Biochemist: The target is a tail assembly protein G domain-containing protein from Vibrionaceae: MSYLKTKTLTIGDQSFTLSEFTALDRLRDLQYATQYPTLEKPASDASDAEKLEYGIKMETLTLDQVSHSIALSLAHTCQQIEDGSVDALQAMVKEQWPNRSVNEAYEALKALNMPAQVEPSDDKSDESSEAMTLEK

The starting design is a 66-residue minibinder: QSRKEQLRELAKEMFSRFLSRIEANHWFFRQLPGGRDDDEDRRQIQKERDEMAEFFAELLKILLSR

The two are predicted to dock like this:
Amino acid sequence: MSYLKTKTLTIGDQSFTLSEFTALDRLRDLQYATQYPTLEKPASDASDAEKLEYGIKMETLTLDQVSHSIALSLAHTCQQIEDGSVDALQAMVKEQWPNRSVNEAYEALKALNMPAQVEPSDDKSDESSEAMTLEK
Amino acid sequence: QSRKEQLRELAKEMFSRFLSRIEANHWFFRQLPGGRDDDEDRRQIQKERDEMAEFFAELLKILLSR
């Protein structure tokens, strides 16, 4: 019997099932994020190289955190690899999943973890999302 | 697909993933003891979104200039 909500995704020719976080998973997810240093945003007059370097570092840390969150979820259900440890699952996600699959899985995981009372202002911030759009 | 289109897509993907992580972190922190009120959380999230949107737009200009 499973106490956790799940969502199954197809990636390549394999199925992977995400679960909502347990109470302990939520703490582990937070703790993992706090182990990384807070990156300092470069000054507005910093060189292009410094700004690009910061962007790459930030993306690297973001991918590590996102893939770890996905791995915590997969560890409850995944039987596709013999070593079902969180570390092994994180490595699989980072090294074998296309970027679009990582993003799709993370969005599914967020949906599984958000209770109905989470009112994320996302729909109230539609107008401001235009300022966050990078098209063009 | 042109190089400019590829760089725009890269910047969009980086920004989208960053926003997703910020939203998830905000939701989690709101549930901790001593969490912020809803109005303050909304303002903080919006500030972070605006600051990062500006930065990623600048990154895109840098990538396109190369």

What is the site like?

Structural biologist: It is mostly helical, with nonpolar target residues such as L30, M58, V66 and L134 among charged ones such as K51, E59 and E130. The starting binder cannot be placed on it reliably. Every structure and effect on binding here is computed, not measured.

Biochemist: Does R21H+F28W make the binder stickier?

Structural biologist: No, it is predicted to be about equally sticky. Both substitutions lie in helix 1, and the binder's placement remains too uncertain to interpret.

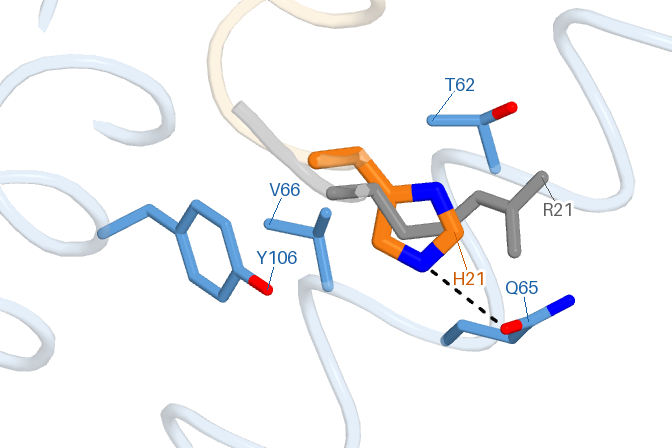
R21H near target T62, Q65, V66 and Y106, with the old side chain gray, the new one orange and target residues blue. Dashes in these pictures mark polar contacts in a single prediction; a bond that most other predictions lack is treated as absent in the text.

Biochemist: Does R17L+S20A improve or worsen binding?

Structural biologist: Neither, it looks neutral in the prediction. Helix 1 becomes less polar but still finds no definite position.

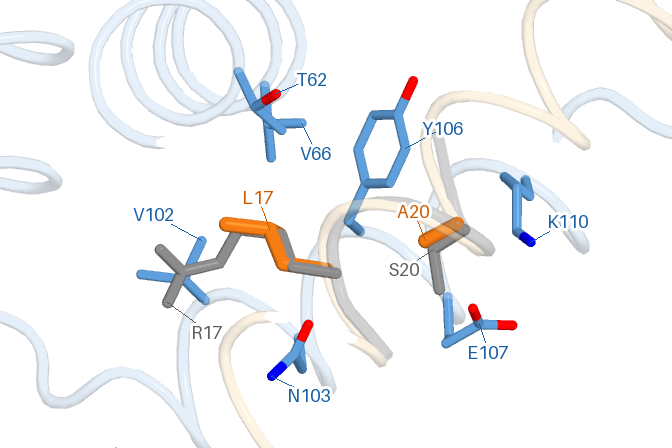
R17L+S20A near target V66, N103, Y106 and E107.

Biochemist: Is L32I+Q46M a neutral change?

Structural biologist: Yes, it is predicted to be. It reshapes a nonpolar side chain in helix 1 and removes an amide from helix 2, leaving the binding mode unresolved.

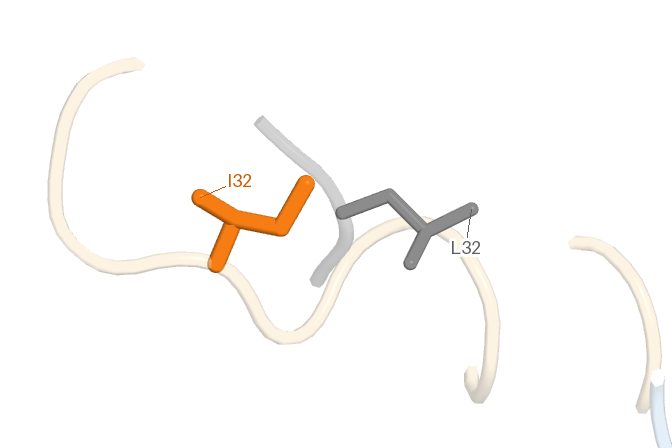
L32I, with the old binder laid onto the new pose.

Biochemist: Can I order F56E+E58A without worrying about losing binding?

Structural biologist: No, binding is expected to drop. Helix 2 loses an aromatic ring and has a negative charge relocated, but there are no trustworthy contacts to explain the loss.

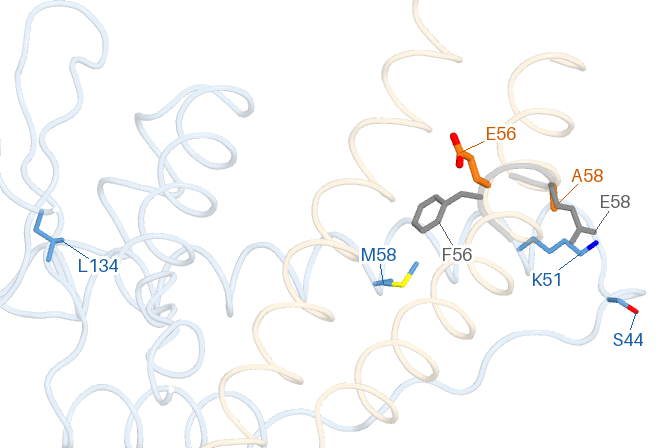
F56E+E58A near target K51, M58 and L134.

Biochemist: What is the impact of R21Y+R66I?

Structural biologist: Predicted binding strength is essentially unaffected. Binder Y21 is modelled against target T62, Q65 and V66, and the terminal I66 grazes target L52, but the starting sequence remains the best design so far.

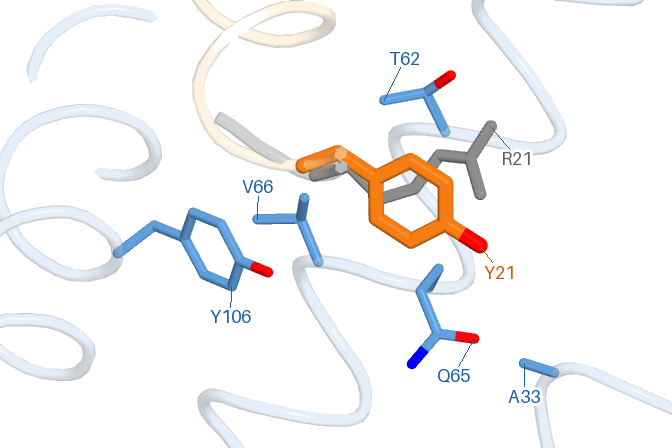
R21Y near target T62, Q65, V66 and Y106.

Biochemist: Does A24T+W27Y make it stickier?

Structural biologist: Yes, it is predicted to be stickier, and both substitutions carry forward. Previously unplaced, these helix 1 positions now have partners: T24 rests on target Y106, and Y27 on target M114 and P115. Tyrosine may suit that nonpolar loop, though neither substitution is tested alone.

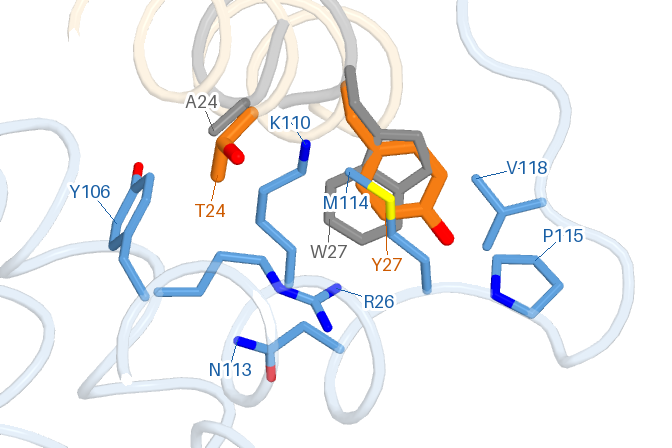
A24T+W27Y near target Y106, K110, M114 and P115.

Biochemist: Does adding F15L+T24V improve or worsen binding?

Structural biologist: It improves predicted binding greatly, giving the best design so far. Binder F15 had no steady partner, whereas L15 meets target E130 and L134. Binder V24 keeps target Y106 and adds K110, perhaps because a methyl suits the ring and lysine's hydrocarbon stem better than a hydroxyl. Binder R8 also gains a hydrogen bond to the target's L134 backbone, and binder K12 a salt bridge to E135.

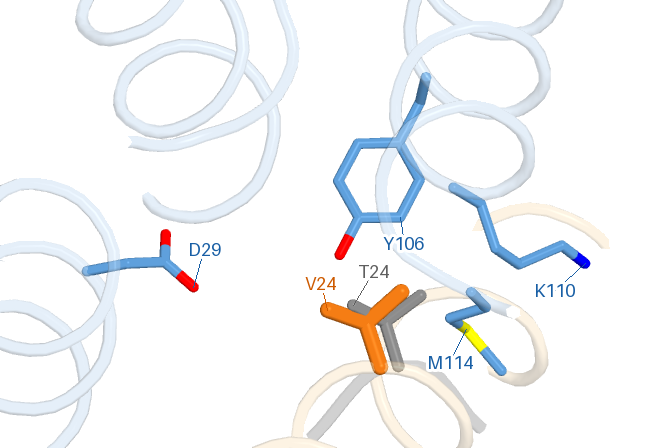
T24V near target Y106, K110 and M114.

Biochemist: Is S20A+A53R neutral for binding?

Structural biologist: No, it is predicted to be detrimental. Binder A20 still touches target Y106 but lacks serine's hydrogen bond to E107. In helix 2, R53 loses alanine's fit against target E130 and T133, possibly through bulk. Binder R8 and K12 also lose contacts around target L134.

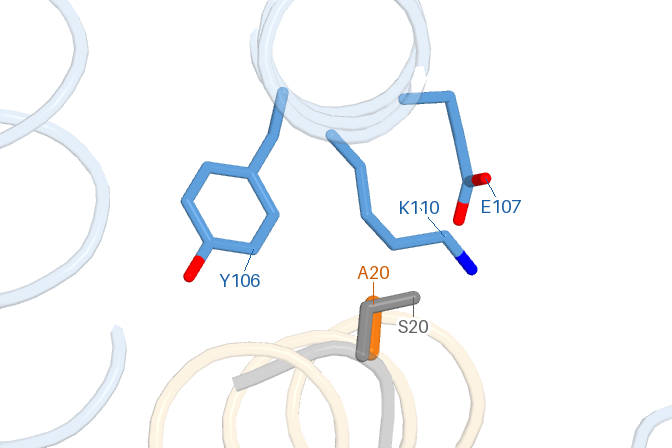
S20A near target Y106, E107 and K110.

Biochemist: Can I order V24T+F28W without losing binding?

Structural biologist: No, predicted binding drops. Binder T24 exchanges valine's packing against target Y106 and K110 for a hydrogen bond to Y106. Binder W28 keeps phenylalanine's partners and hydrogen-bonds to target D29, while binder E23 leaves target M114. The new polar bonds apparently do not repay the lost packing.

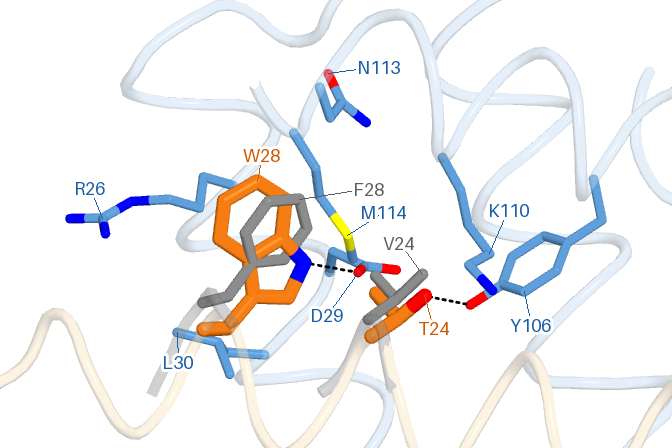
V24T+F28W near target R26, D29, Y106 and K110.

Biochemist: What does R17L+F18N+R21H+F28W do to binding strength?

Structural biologist: Predicted strength increases, and all four carry forward. Binder L17 gives up arginine's salt bridge to target E59 but adds V102 and Y106 to its packing partners. Binder N18 trades phenylalanine's contact with target M58 for hydrogen bonds to E59 and T62. Binder H21 loses a hydrogen bond to target Q65 but adds packing with T62, while W28 stays against target F21, R26, L30 and N113.

In helix 2, F55 and F56 gain target M58 and E59, respectively. Polar and nonpolar groups may be better matched overall, but no single substitution can take the credit.

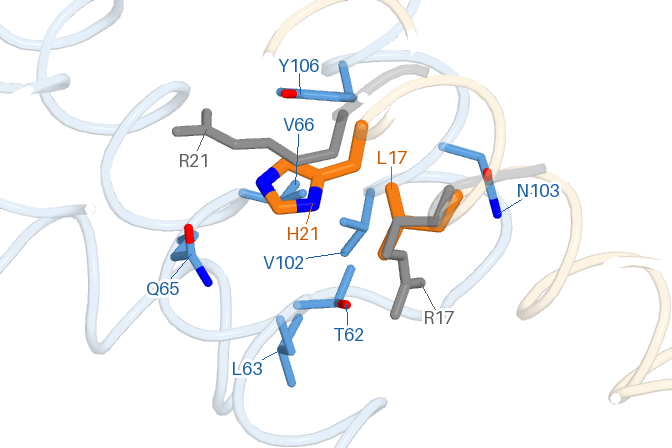
R17L+R21H near target T62, Q65, V66, V102 and Y106.

Biochemist: Does H21D+L60H make it stickier?

Structural biologist: No, it is predicted to be far less sticky. Binder D21 only brushes target T62, Q65, V66 and Y106, where histidine nestled, so a short, charged side chain probably fits poorly. Binder H60 loses leucine's faint touch on target L134, and binder R8 loses its hydrogen bonds to the target backbone.

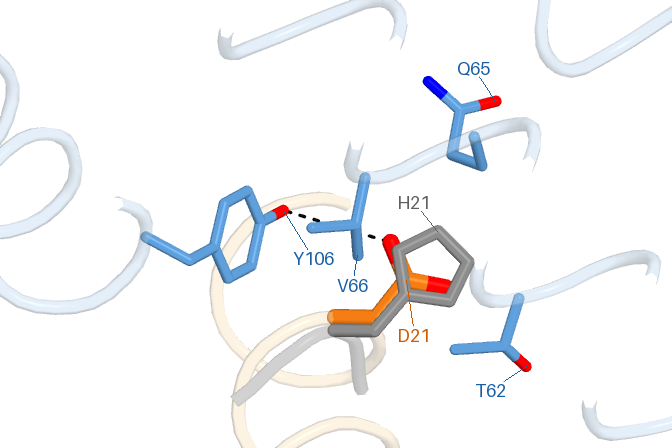
H21D near target T62, Q65, V66 and Y106.

Biochemist: Does A57S+L59N improve or worsen binding?

Structural biologist: It worsens predicted binding. In helix 2, S57 loses alanine's light contact with target T133 and L134, while N59 keeps target L52 but loses K51. Polar groups may suit these spots less well. Binder R8 and K12 also lose contacts.

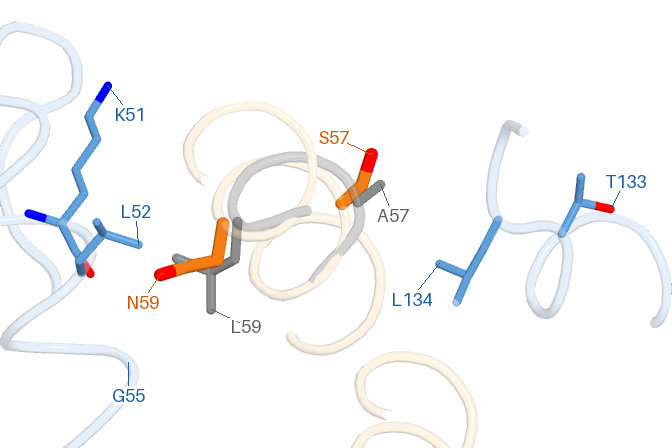
A57S+L59N near target K51, L52, T133 and L134.

Biochemist: Is E13A+Q46H neutral?

Structural biologist: Yes, according to the prediction. Binder A13 loses target N99 but keeps its hydrogen bond to N103, which uses the binder's backbone. Binder H46 loses glutamine's hydrogen bond to target E130, apparently at little cost. Neither substitution is kept.

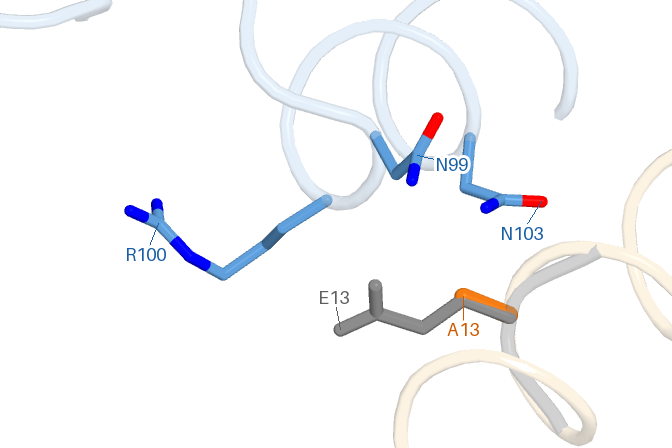
E13A near target N99, R100 and N103.

Biochemist: Can I order A11L+K12G without losing binding?

Structural biologist: Yes, binding is expected to hold steady, though the variant is not adopted. Binder L11 loses a marginal contact with target L134, and G12 loses lysine's salt bridges to target E127 and E135. Those bridges may contribute little, as is common near solvent.

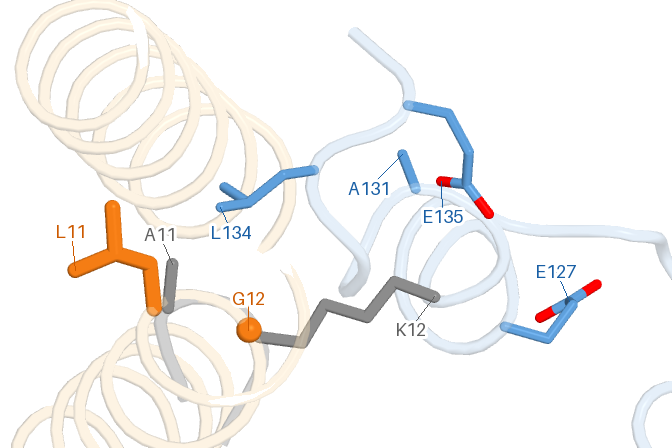
A11L+K12G near target E127, L134 and E135.

Biochemist: What is the impact of K4R+K12G+N18H+R49K?

Structural biologist: Predicted binding strength decreases. Binder position 4 has no steady partner either way, G12 again sheds the salt bridges, and H18 preserves hydrogen bonds to target E59 and T62. Binder K49 loses arginine's packing and salt bridge with target E130. That is a plausible cause, but it is not isolated, and binder R8 and L15 lose contacts too.

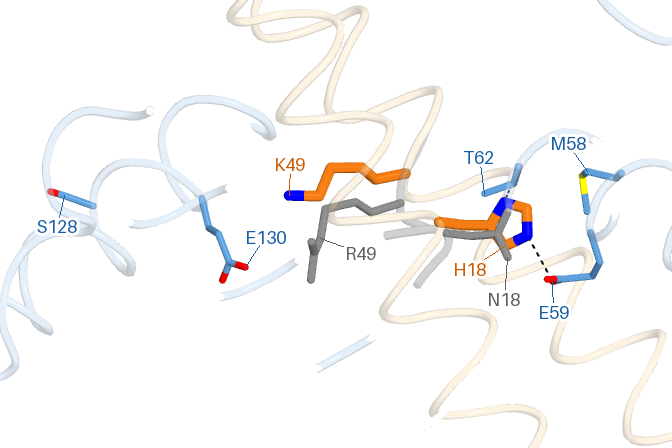
N18H+R49K near target M58, E59, T62 and E130.

Biochemist: Does P33A+G35R make it stickier?

Structural biologist: Yes, it is predicted to be stickier and becomes the best design so far. Neither position, at the end of helix 1 and in the following loop, steadily touches the target before or after, so contacts do not explain this. Replacing proline and glycine might alter the backbone's preferred shape.

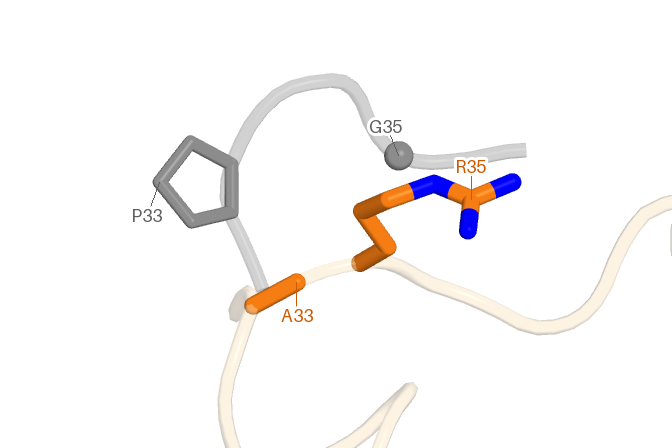
P33A+G35R, with the old binder laid onto the new pose.

Biochemist: Does L17M+E58D improve or worsen binding?

Structural biologist: Neither, predicted binding is about the same, and the pair is not kept. Binder M17 retains target T62 and V66 while exchanging V102 and Y106 for E59 and L63. The shorter binder D58 loses glutamate's salt bridge to target K51. The effects may be small or may cancel.

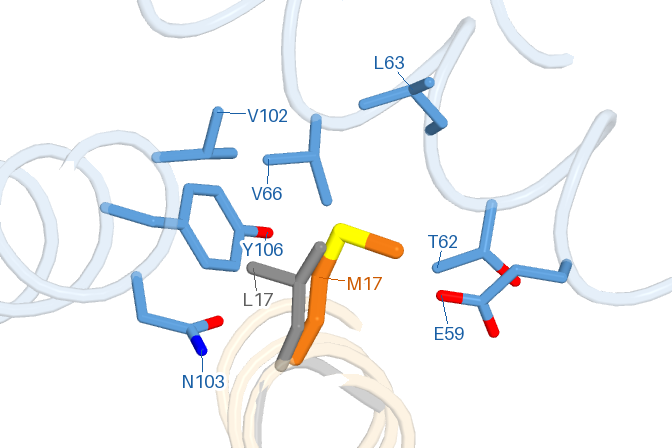
L17M near target E59, T62, L63, V66 and Y106.

Biochemist: Which design is best overall?

Structural biologist: The one carrying F15L+R17L+F18N+R21H+A24V+W27Y+F28W+P33A+G35R, which has a confidently modelled interface and far better predicted binding than the start: QSRKEQLRELAKEMLSLNLSHIEVNHYWFRQLAGRRDDDEDRRQIQKERDEMAEFFAELLKILLSR

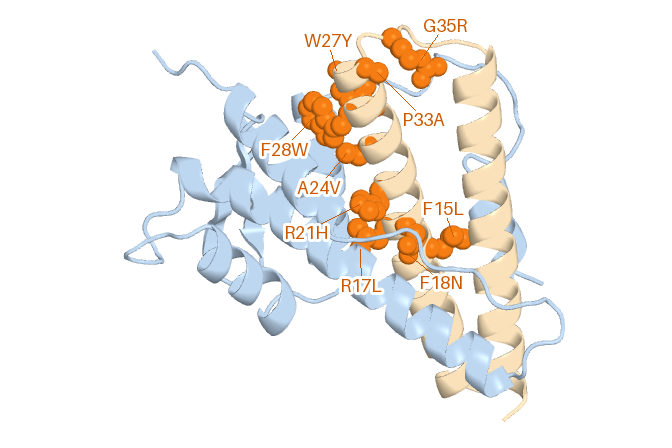
The final complex, with the target pale blue, the binder pale orange and side chains that differ from the start as orange spheres.

Biochemist: What does this target want from a binder?

Structural biologist: Along binder helix 1, the predictions favor leucine at 15 against target L134, leucine or methionine at 17 against V66, and valine at 24 against Y106 and K110. They favor hydrogen bonding from binder N18 to target E59 and T62, and from binder S20 to target E107. Rings complete that face, with binder H21 by target V66 and Y106, Y27 by target M114 and P115, and W28 by target F21 and R26.

In helix 2, they favor R49 and a small A53 beside target E130, with nonpolar F55, F56 and L59 along the target stretch from K51 to E59. Away from the interface, they favor binder A33 with R35.

Since the substitutions come in groups, each preference is an inference. With that caution, the predictions argue against acids at binder 21 or 56, polar replacements for V24 or L59, bulk at 53, and giving up the polar contacts of S20 or R49.